Researcher: A tryptophan stands out at this site, in a helical stretch rich in leucine. The target is a DUF1990 domain-containing protein from Actinomycetes, possibly just one domain of it.

The target sequence is: MTRDELPLEARSFSRGVEGVSRPDRLAESLRAGFRVFERRVLIGTGNDRWNFARREALSWGIKRRSGFTVERPGRENGDDRRVVARDNAWIAVAIGPVRVREPVRVVWAVDDESRAGFAYATLAGHPVSGEEAFIVERGADDTVWLRIRSVSRAGDGAWRLLYPLLRLAQGLARSRYFRALAGVIGDAQSGRE

The starting minibinder, 63 residues long, is: MIELEDLTEEDLAAIFKDLYENNPSYREAYDRILNSGDIDIDDETLVRIAYIIVDALIEYYME

The two are predicted to dock like this:
């Protein structure tokens, strides 16, 4: 028997996750045991960096470059269509000999001349409950920034066993993402076959 | 490769019960993370706990 017999589109959000990242609910979220992480880093300057970052931010590329695989049900891989609200996905990561596959749903997406990205939230059956946002921002001085915001707590029930493991995996992946996004655009991502 | 989807909630609960009752390092970290709110666990402690969890999963899967 598998835990994912329900299709993704039928799964509910994790308990307490809807609206958890709203600024006017921060005190409530903290009292409910959620932790807030937010970091904004400079990743480059200019149009080439912006266009690269915008494309990656809107296509799950940030996760894929950070050590995760993203499985989008009912969509072909390689489709460059941007992420839209309500998109579902499985995010999978290997931690040594262990593979974890986590169900998520996109909550909102933005794509304009100065900001591009989206937030996703966990669905039931996830060892971490919360919301994570990846937003690239272009400043007036032509700087390009990546903002990552996470609001999370351990999941419900027996899945809480895995929370420390997934927190570590996410931290390591974010470190890799930062290095990959600051690097050479284009040829570097396919340097080995 | 251990696919966590193959474990049931009952399997996970059994592993959790064993770790919490019999592994003081896991219990301490669990209590700090889940019962103390915003108290951060440093990276070294998280790595140590991750190894404990992975070892427990390997042991359970191989039985």
């Amino acid at each position: 028997m598998t835990r994912d017999e329900l299709p993704l589109e039928a799964r509910s959000f994790s308990r307490g996750v809807e609206g958890v990242s709203r600024p006017d609910r921060l005190a409530e979220s903290l009292r409910a045991g959620f932790r807030v992480f937010e970091r904004r880093v400079l990743i480059g300057t200019g149009n080439d960096r912006w266009n690269f970052a915008r494309r990656e931010a809107l296509s799950w590329g940030i996760k894929r470059r950070s050590g995760f695989t993203v499985e989008r049900p009912g969509r072909e891989n390689g489709d460059d269509r941007r992420v839209v609200a309500r998109d579902n996905a499985w995010i999978a990561v290997a931690i040594g000999p262990v593979r974890v596959r986590e169900p998520v749903r996109v909550v909102w997406a933005v794509d304009d001349e100065s900001r591009a990205g989206f937030a996703y939230a966990t669905l039931a059956g996830h060892p971490v409950s919360g919301e994570e946002a990846f937003i690239v921002e272009r400043g007036a001085d032509d700087t390009v920034w990546l903002r990552i915001r996470s609001v999370s707590r351990a999941g419900d029930g027996a899945w809480r066993l895995l929370y420390p493991l997934l927190r570590l995996a996410q931290g390591l992946a974010r470190s890799r993402y930062f290095r990959a996004l600051a690097g050479v655009i284009g040829d570097a991502q396919s340097g080995r076959e | 490769m251990i696919e966590l989807e193959d474990l049931t909630e009952e399997d996970l609960a059994a592993i959790f019960k064993d770790l919490y009752e019999n592994n003081p390092s896991y219990r301490e970290a669990y209590d700090r993370i889940l019962n103390s709110g915003d108290i951060d666990i440093d990276d070294e402690t998280l790595v140590r706990i991750a190894y404990i969890i992975v070892d427990a999963l390997i042991e359970y899967y191989m039985e």

Modeller: That is the target's Trp159. All structures and binding effects here are computed, not measured. Each round mutates the best design so far, the baseline.

Researcher: What does I49L do, in the binder's third helix?

Modeller: Predicted binding is essentially unchanged. The starting design has no reliable pose, and although Leu49 rests against the target's Pro164, that brings no clear advantage. Ile49 stays.

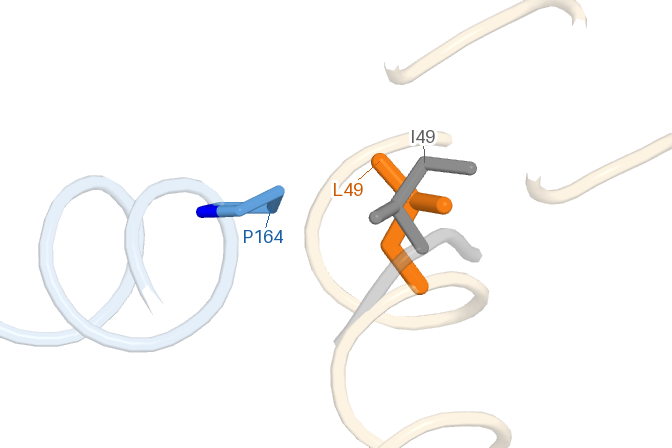
I49L beside the target's Pro164, with the old side chain gray, the new one orange and target residues blue. Here and below, any dashes link polar atoms that lie close in one sampled model; the text counts only contacts that most of the models share.

Researcher: And D38S, in a loop?

Modeller: It scores about level with the baseline. Ser38 finds no lasting partner on the target, which may explain why removing the charge matters little. Asp38 stays.

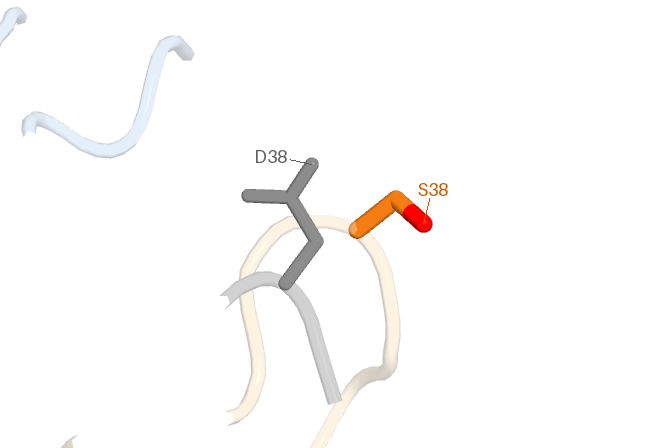
D38S, with the old binder overlaid on the new pose and no target residue near enough to draw.

Researcher: What about A50G, in the third helix?

Modeller: Predicted binding is improved, making this the baseline. Where the pose was uncertain, Gly50 now grazes the target's Pro164, Leu165 and Leu168. Glycine usually destabilizes helices, but losing the methyl may let this one sit closer to that nonpolar patch.

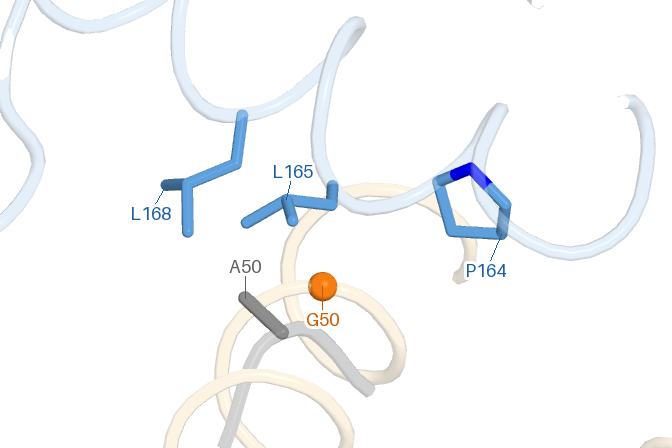
A50G with the target's Pro164, Leu165 and Leu168.

Researcher: How does I53H fare, one turn along?

Modeller: Predicted affinity falls. Ile53 lies against the target's Pro164 and Leu165, whereas the histidine variant has no dependable pose. A polar ring probably suits that greasy surface poorly, so isoleucine remains.

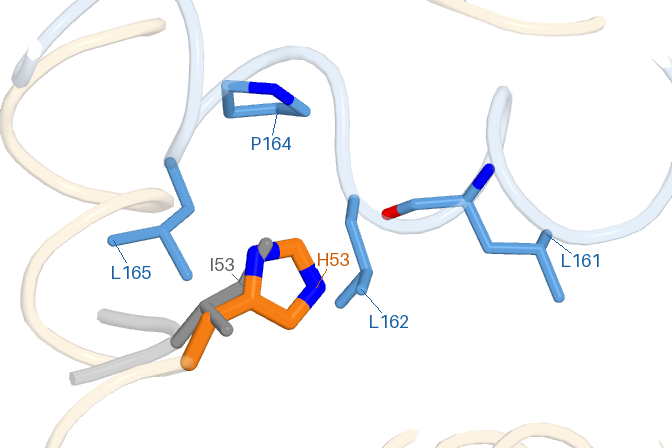
I53H with the target's Leu161, Leu162, Pro164 and Leu165.

Researcher: And L46A, in the same helix?

Modeller: Predicted affinity rises, and the mutation is kept. Alanine still meets the target's Arg167, as leucine did. The backbone of binder Ile41 gains a hydrogen bond to that arginine, while binder Leu12 loses contact with the target's Trp159. The smaller side chain may let the neighbouring loop approach.

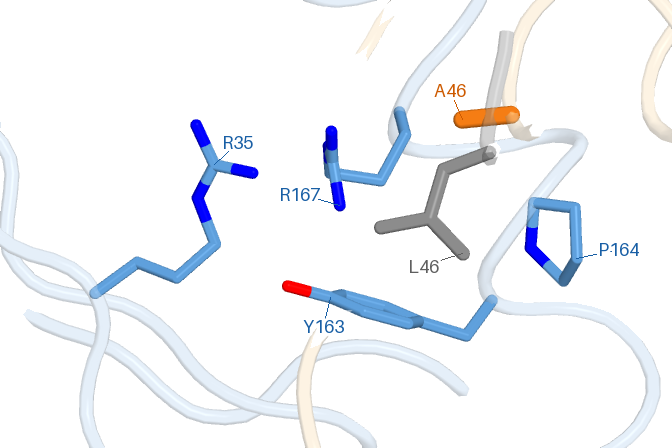
L46A with the target's Arg35, Tyr163, Pro164 and Arg167.

Researcher: What follows from I58A, further along that helix?

Modeller: Predicted binding is about the same. Ile58 leans on the target's Pro97, which alanine only brushes. Binder Ile2 picks up contact with that proline, perhaps compensating. The baseline keeps Ile58.

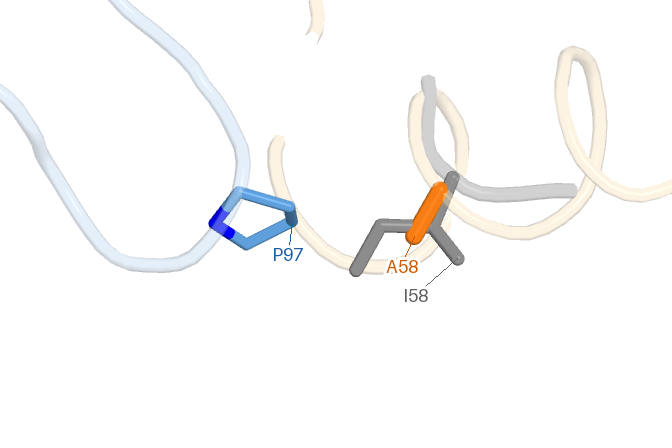
I58A beside the target's Pro97.

Researcher: What about S36Q, in the loop after the second helix?

Modeller: It scores above the baseline and replaces it. Neither serine nor glutamine holds a steady contact with the target here, so the contacts leave the gain unexplained.

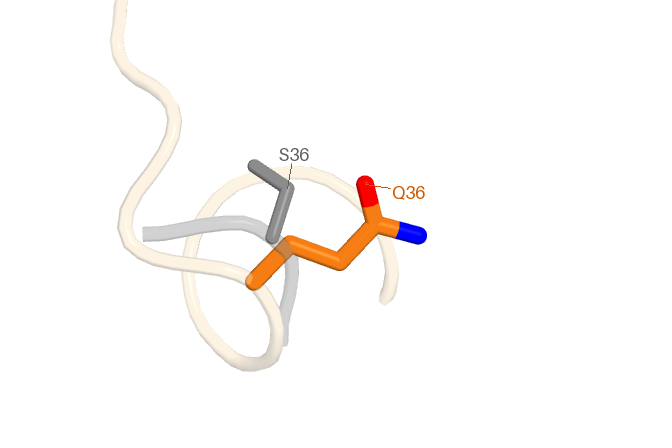
S36Q, with no target residue close enough to show.

Researcher: And E9D, in the first helix?

Modeller: Predicted affinity decreases sharply, so Glu9 stays. Glutamate just reaches the target's Ala158, while aspartate forms a salt bridge with the target's Arg3. Aspartate's weaker preference for helices might outweigh that pairing, though the contacts do not establish a cause.

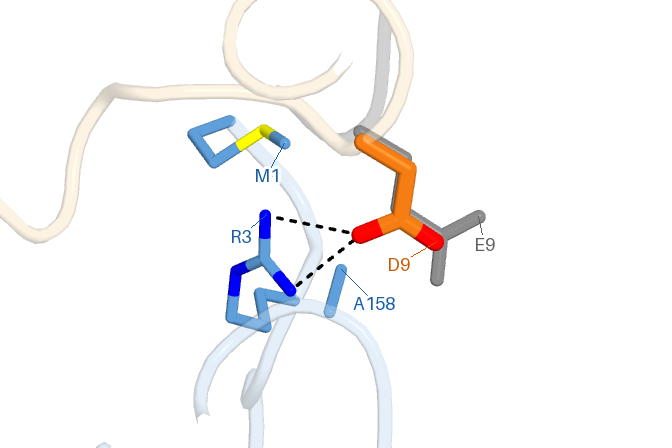
E9D with the target's Met1, Arg3 and Ala158.

Researcher: How does R27K compare, in the second helix?

Modeller: Predicted binding is reduced, and Arg27 is retained. Both residues are positive and neither consistently touches the target, so the interface offers no explanation.

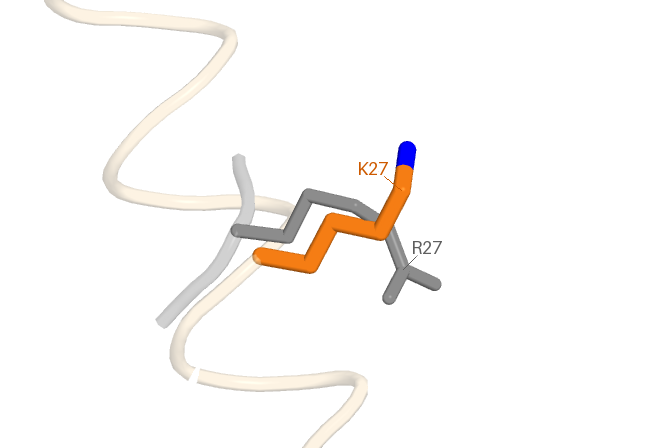
R27K, with no target residue within drawing range.

Researcher: What happens with L12S, in the first helix?

Modeller: It scores far below the baseline and is dropped. Leu12 nestles against the target's Ala158 and Leu162, but serine makes no stable contact. Binder Tyr30 gains contact with the target's Leu161, apparently too little to replace that hydrophobic packing.

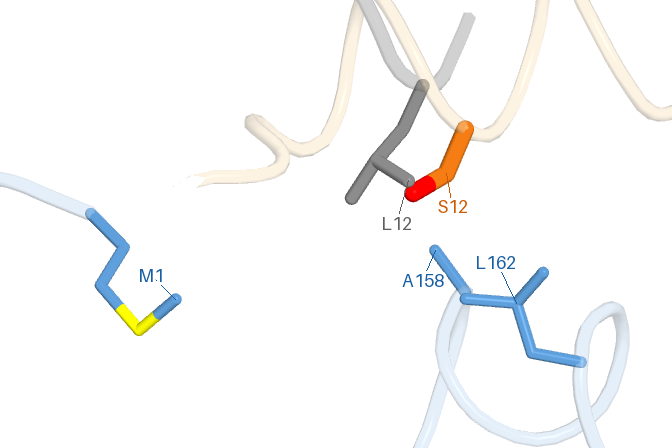
L12S with the target's Met1, Ala158 and Leu162.

Researcher: And I2V, near the amino terminus?

Modeller: Predicted affinity falls, so Ile2 stays. Both residues make backbone hydrogen bonds with the target's Pro97 and Arg99 and lie against its Val98. With the same partners, the difference may be that valine, one carbon smaller, covers less nonpolar surface.

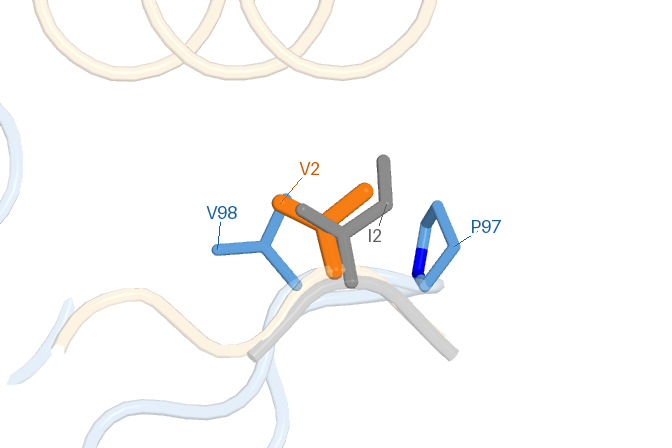
I2V with the target's Pro97 and Val98.

Researcher: What does L57M do, in the third helix?

Modeller: Predicted binding is greatly reduced, and Leu57 remains. Methionine keeps leucine's contact with the target's Val98 and also reaches its Leu165. Binder Val54 now meets Val98 too, but binder Ile41 leaves the target's Pro164. The longer, flexible side chain may shift the binder's seating.

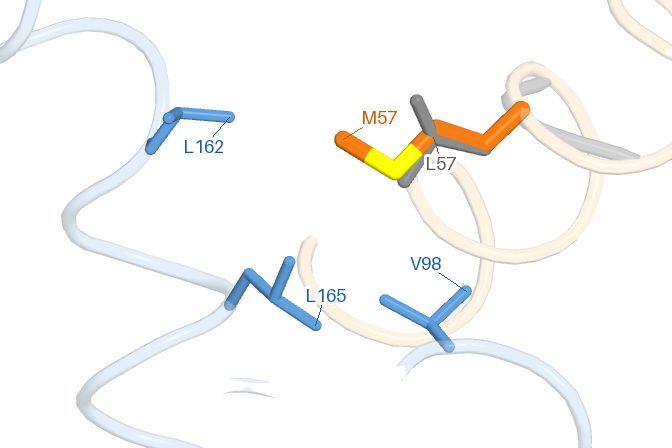
L57M with the target's Val98, Leu162 and Leu165.

Researcher: What about I2L, I33L and G37D together?

Modeller: Predicted affinity increases, and all three enter the baseline. Leu2 preserves isoleucine's backbone bonds and its contact with the target's Val98. Position 33, in the second helix, stays clear of the target. In the loop, Asp37 makes a backbone hydrogen bond to the target's Arg160, which glycine lacked, and binder Gln36 gains one too. Binder Ile39 reaches the target's Ala154, while binder Leu4 leaves the target's Leu162 and Leu165. Better loop anchoring is plausible, but no single mutation can take the credit.

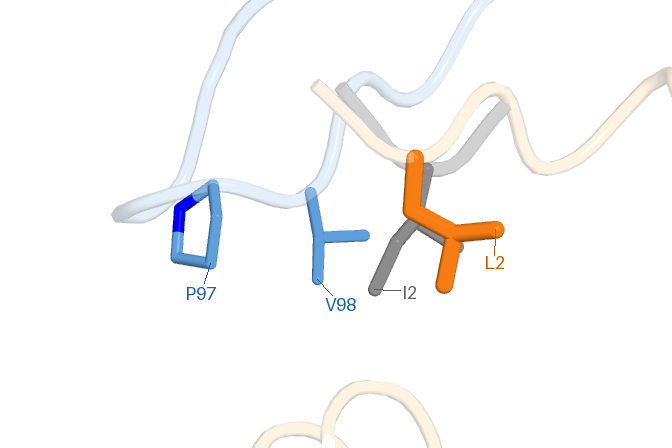
I2L with the target's Pro97 and Val98.

Researcher: And L34V, in the second helix?

Modeller: Predicted affinity drops steeply, so Leu34 stays. Leucine skims the target's Pro164, and valine loses that touch. Binder residues 36, 37 and 39 lose their holds on the target's Arg160 and Ala154. Binder Asp40 instead engages the target's Arg35, hydrogen-bonds to its Tyr163 and forms a salt bridge with its Arg167. This suggests that leucine helps position the loop.

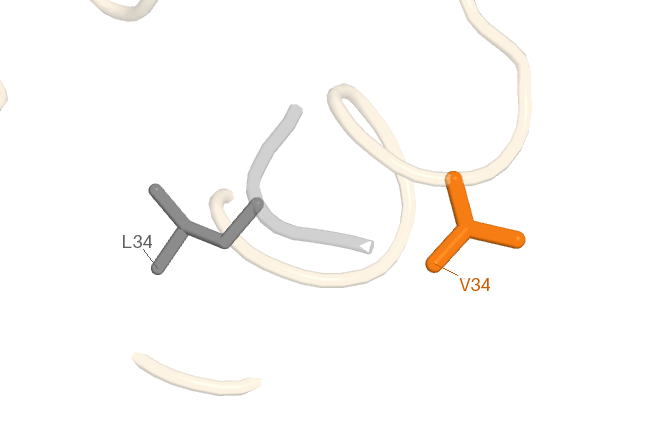
L34V, with the old binder overlaid on the new pose and no target residue near enough to draw.

Researcher: How does Y26W fare, in the same helix?

Modeller: It scores well below the baseline, which keeps Tyr26. Tyrosine lightly touches the target's Leu161, and tryptophan sits more fully against it. Binder Leu4 and Ile53 gain the target's Leu162 and binder Glu5 meets the target's Arg3, but Leu4 loses the target's Val98. The larger ring may displace the binder's amino-terminal segment.

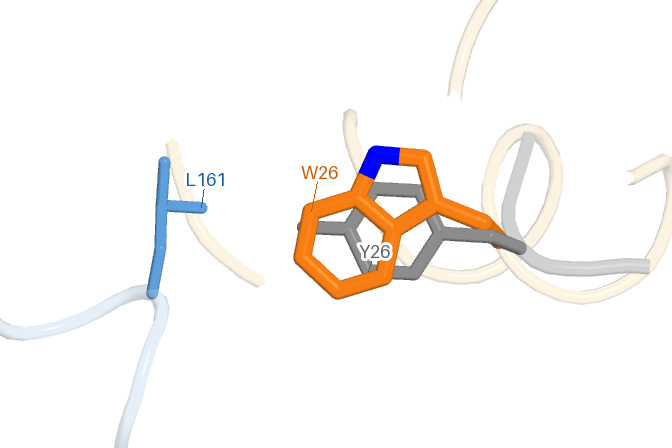
Y26W beside the target's Leu161.

Researcher: And A13T, D43L and A46L together?

Modeller: Predicted binding is much reduced, and none is kept. No reliable pose remains. In the baseline, Ala13 in the first helix has no steady target contact, Asp43 in the third forms salt bridges with the target's Arg35 and Arg167, and Ala46 rests on Arg167. Losing the charge and restoring bulk at 46 could both hurt, but their effects cannot be separated from each other or from A13T.

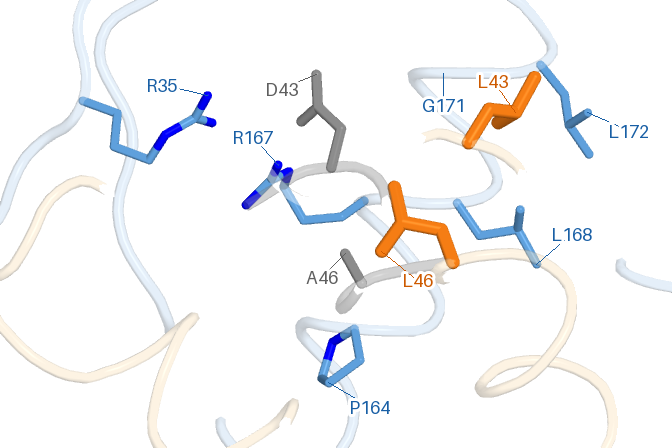
A46L and D43L with the target's Arg35, Pro164, Arg167, Leu168, Gly171 and Leu172.

Researcher: Which design comes out best overall?

Modeller: The one carrying I2L, I33L, S36Q, G37D, L46A and A50G. It scores far above the start and has a confident predicted interface.

Its sequence is: MLELEDLTEEDLAAIFKDLYENNPSYREAYDRLLNQDDIDIDDETAVRIGYIIVDALIEYYME

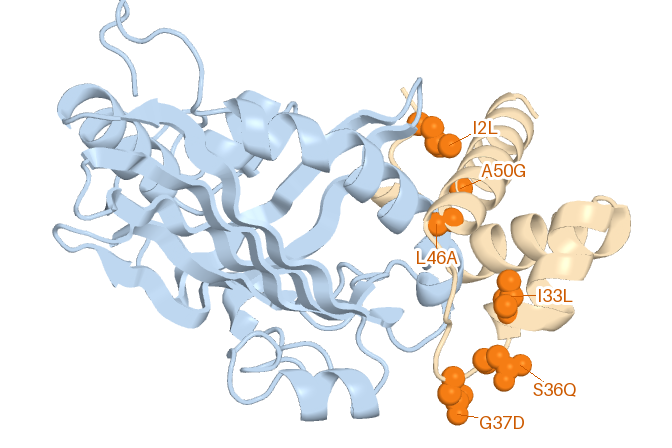
The final complex, with the target pale blue, the binder pale orange and side chains that differ from the start as orange spheres.

Researcher: What does this target want from a binder?

Modeller: The predictions favor hydrophobic cover for its helical patch. Binder Leu12 and Phe16 cover the target's Trp159, Leu161 and Leu162, binder Ile49 and Ile53 meet Pro164, and binder Val47 and Tyr51 meet Leu168. Small residues are preferred at binder positions 46 and 50.

Along the target's strand, the modelled binder makes backbone hydrogen bonds through Leu2 and Leu4, which join Leu57 around the target's Val98. Binder Glu3 and Glu5 pair with the target's Arg99 and Arg101, though neither was varied. On the other flank, the backbone of binder residues 36, 37 and 41 bonds to target arginines, and the acidic Asp43 bridges the target's Arg35 and Arg167.

The predictions disfavor serine at binder position 12, histidine at 53, tryptophan at 26 and methionine at 57. They also argue against shortening the side chains at 2, 9 and 34 or swapping Arg27 for lysine. A conservative substitution, even one that adds a contact, can still lower predicted affinity.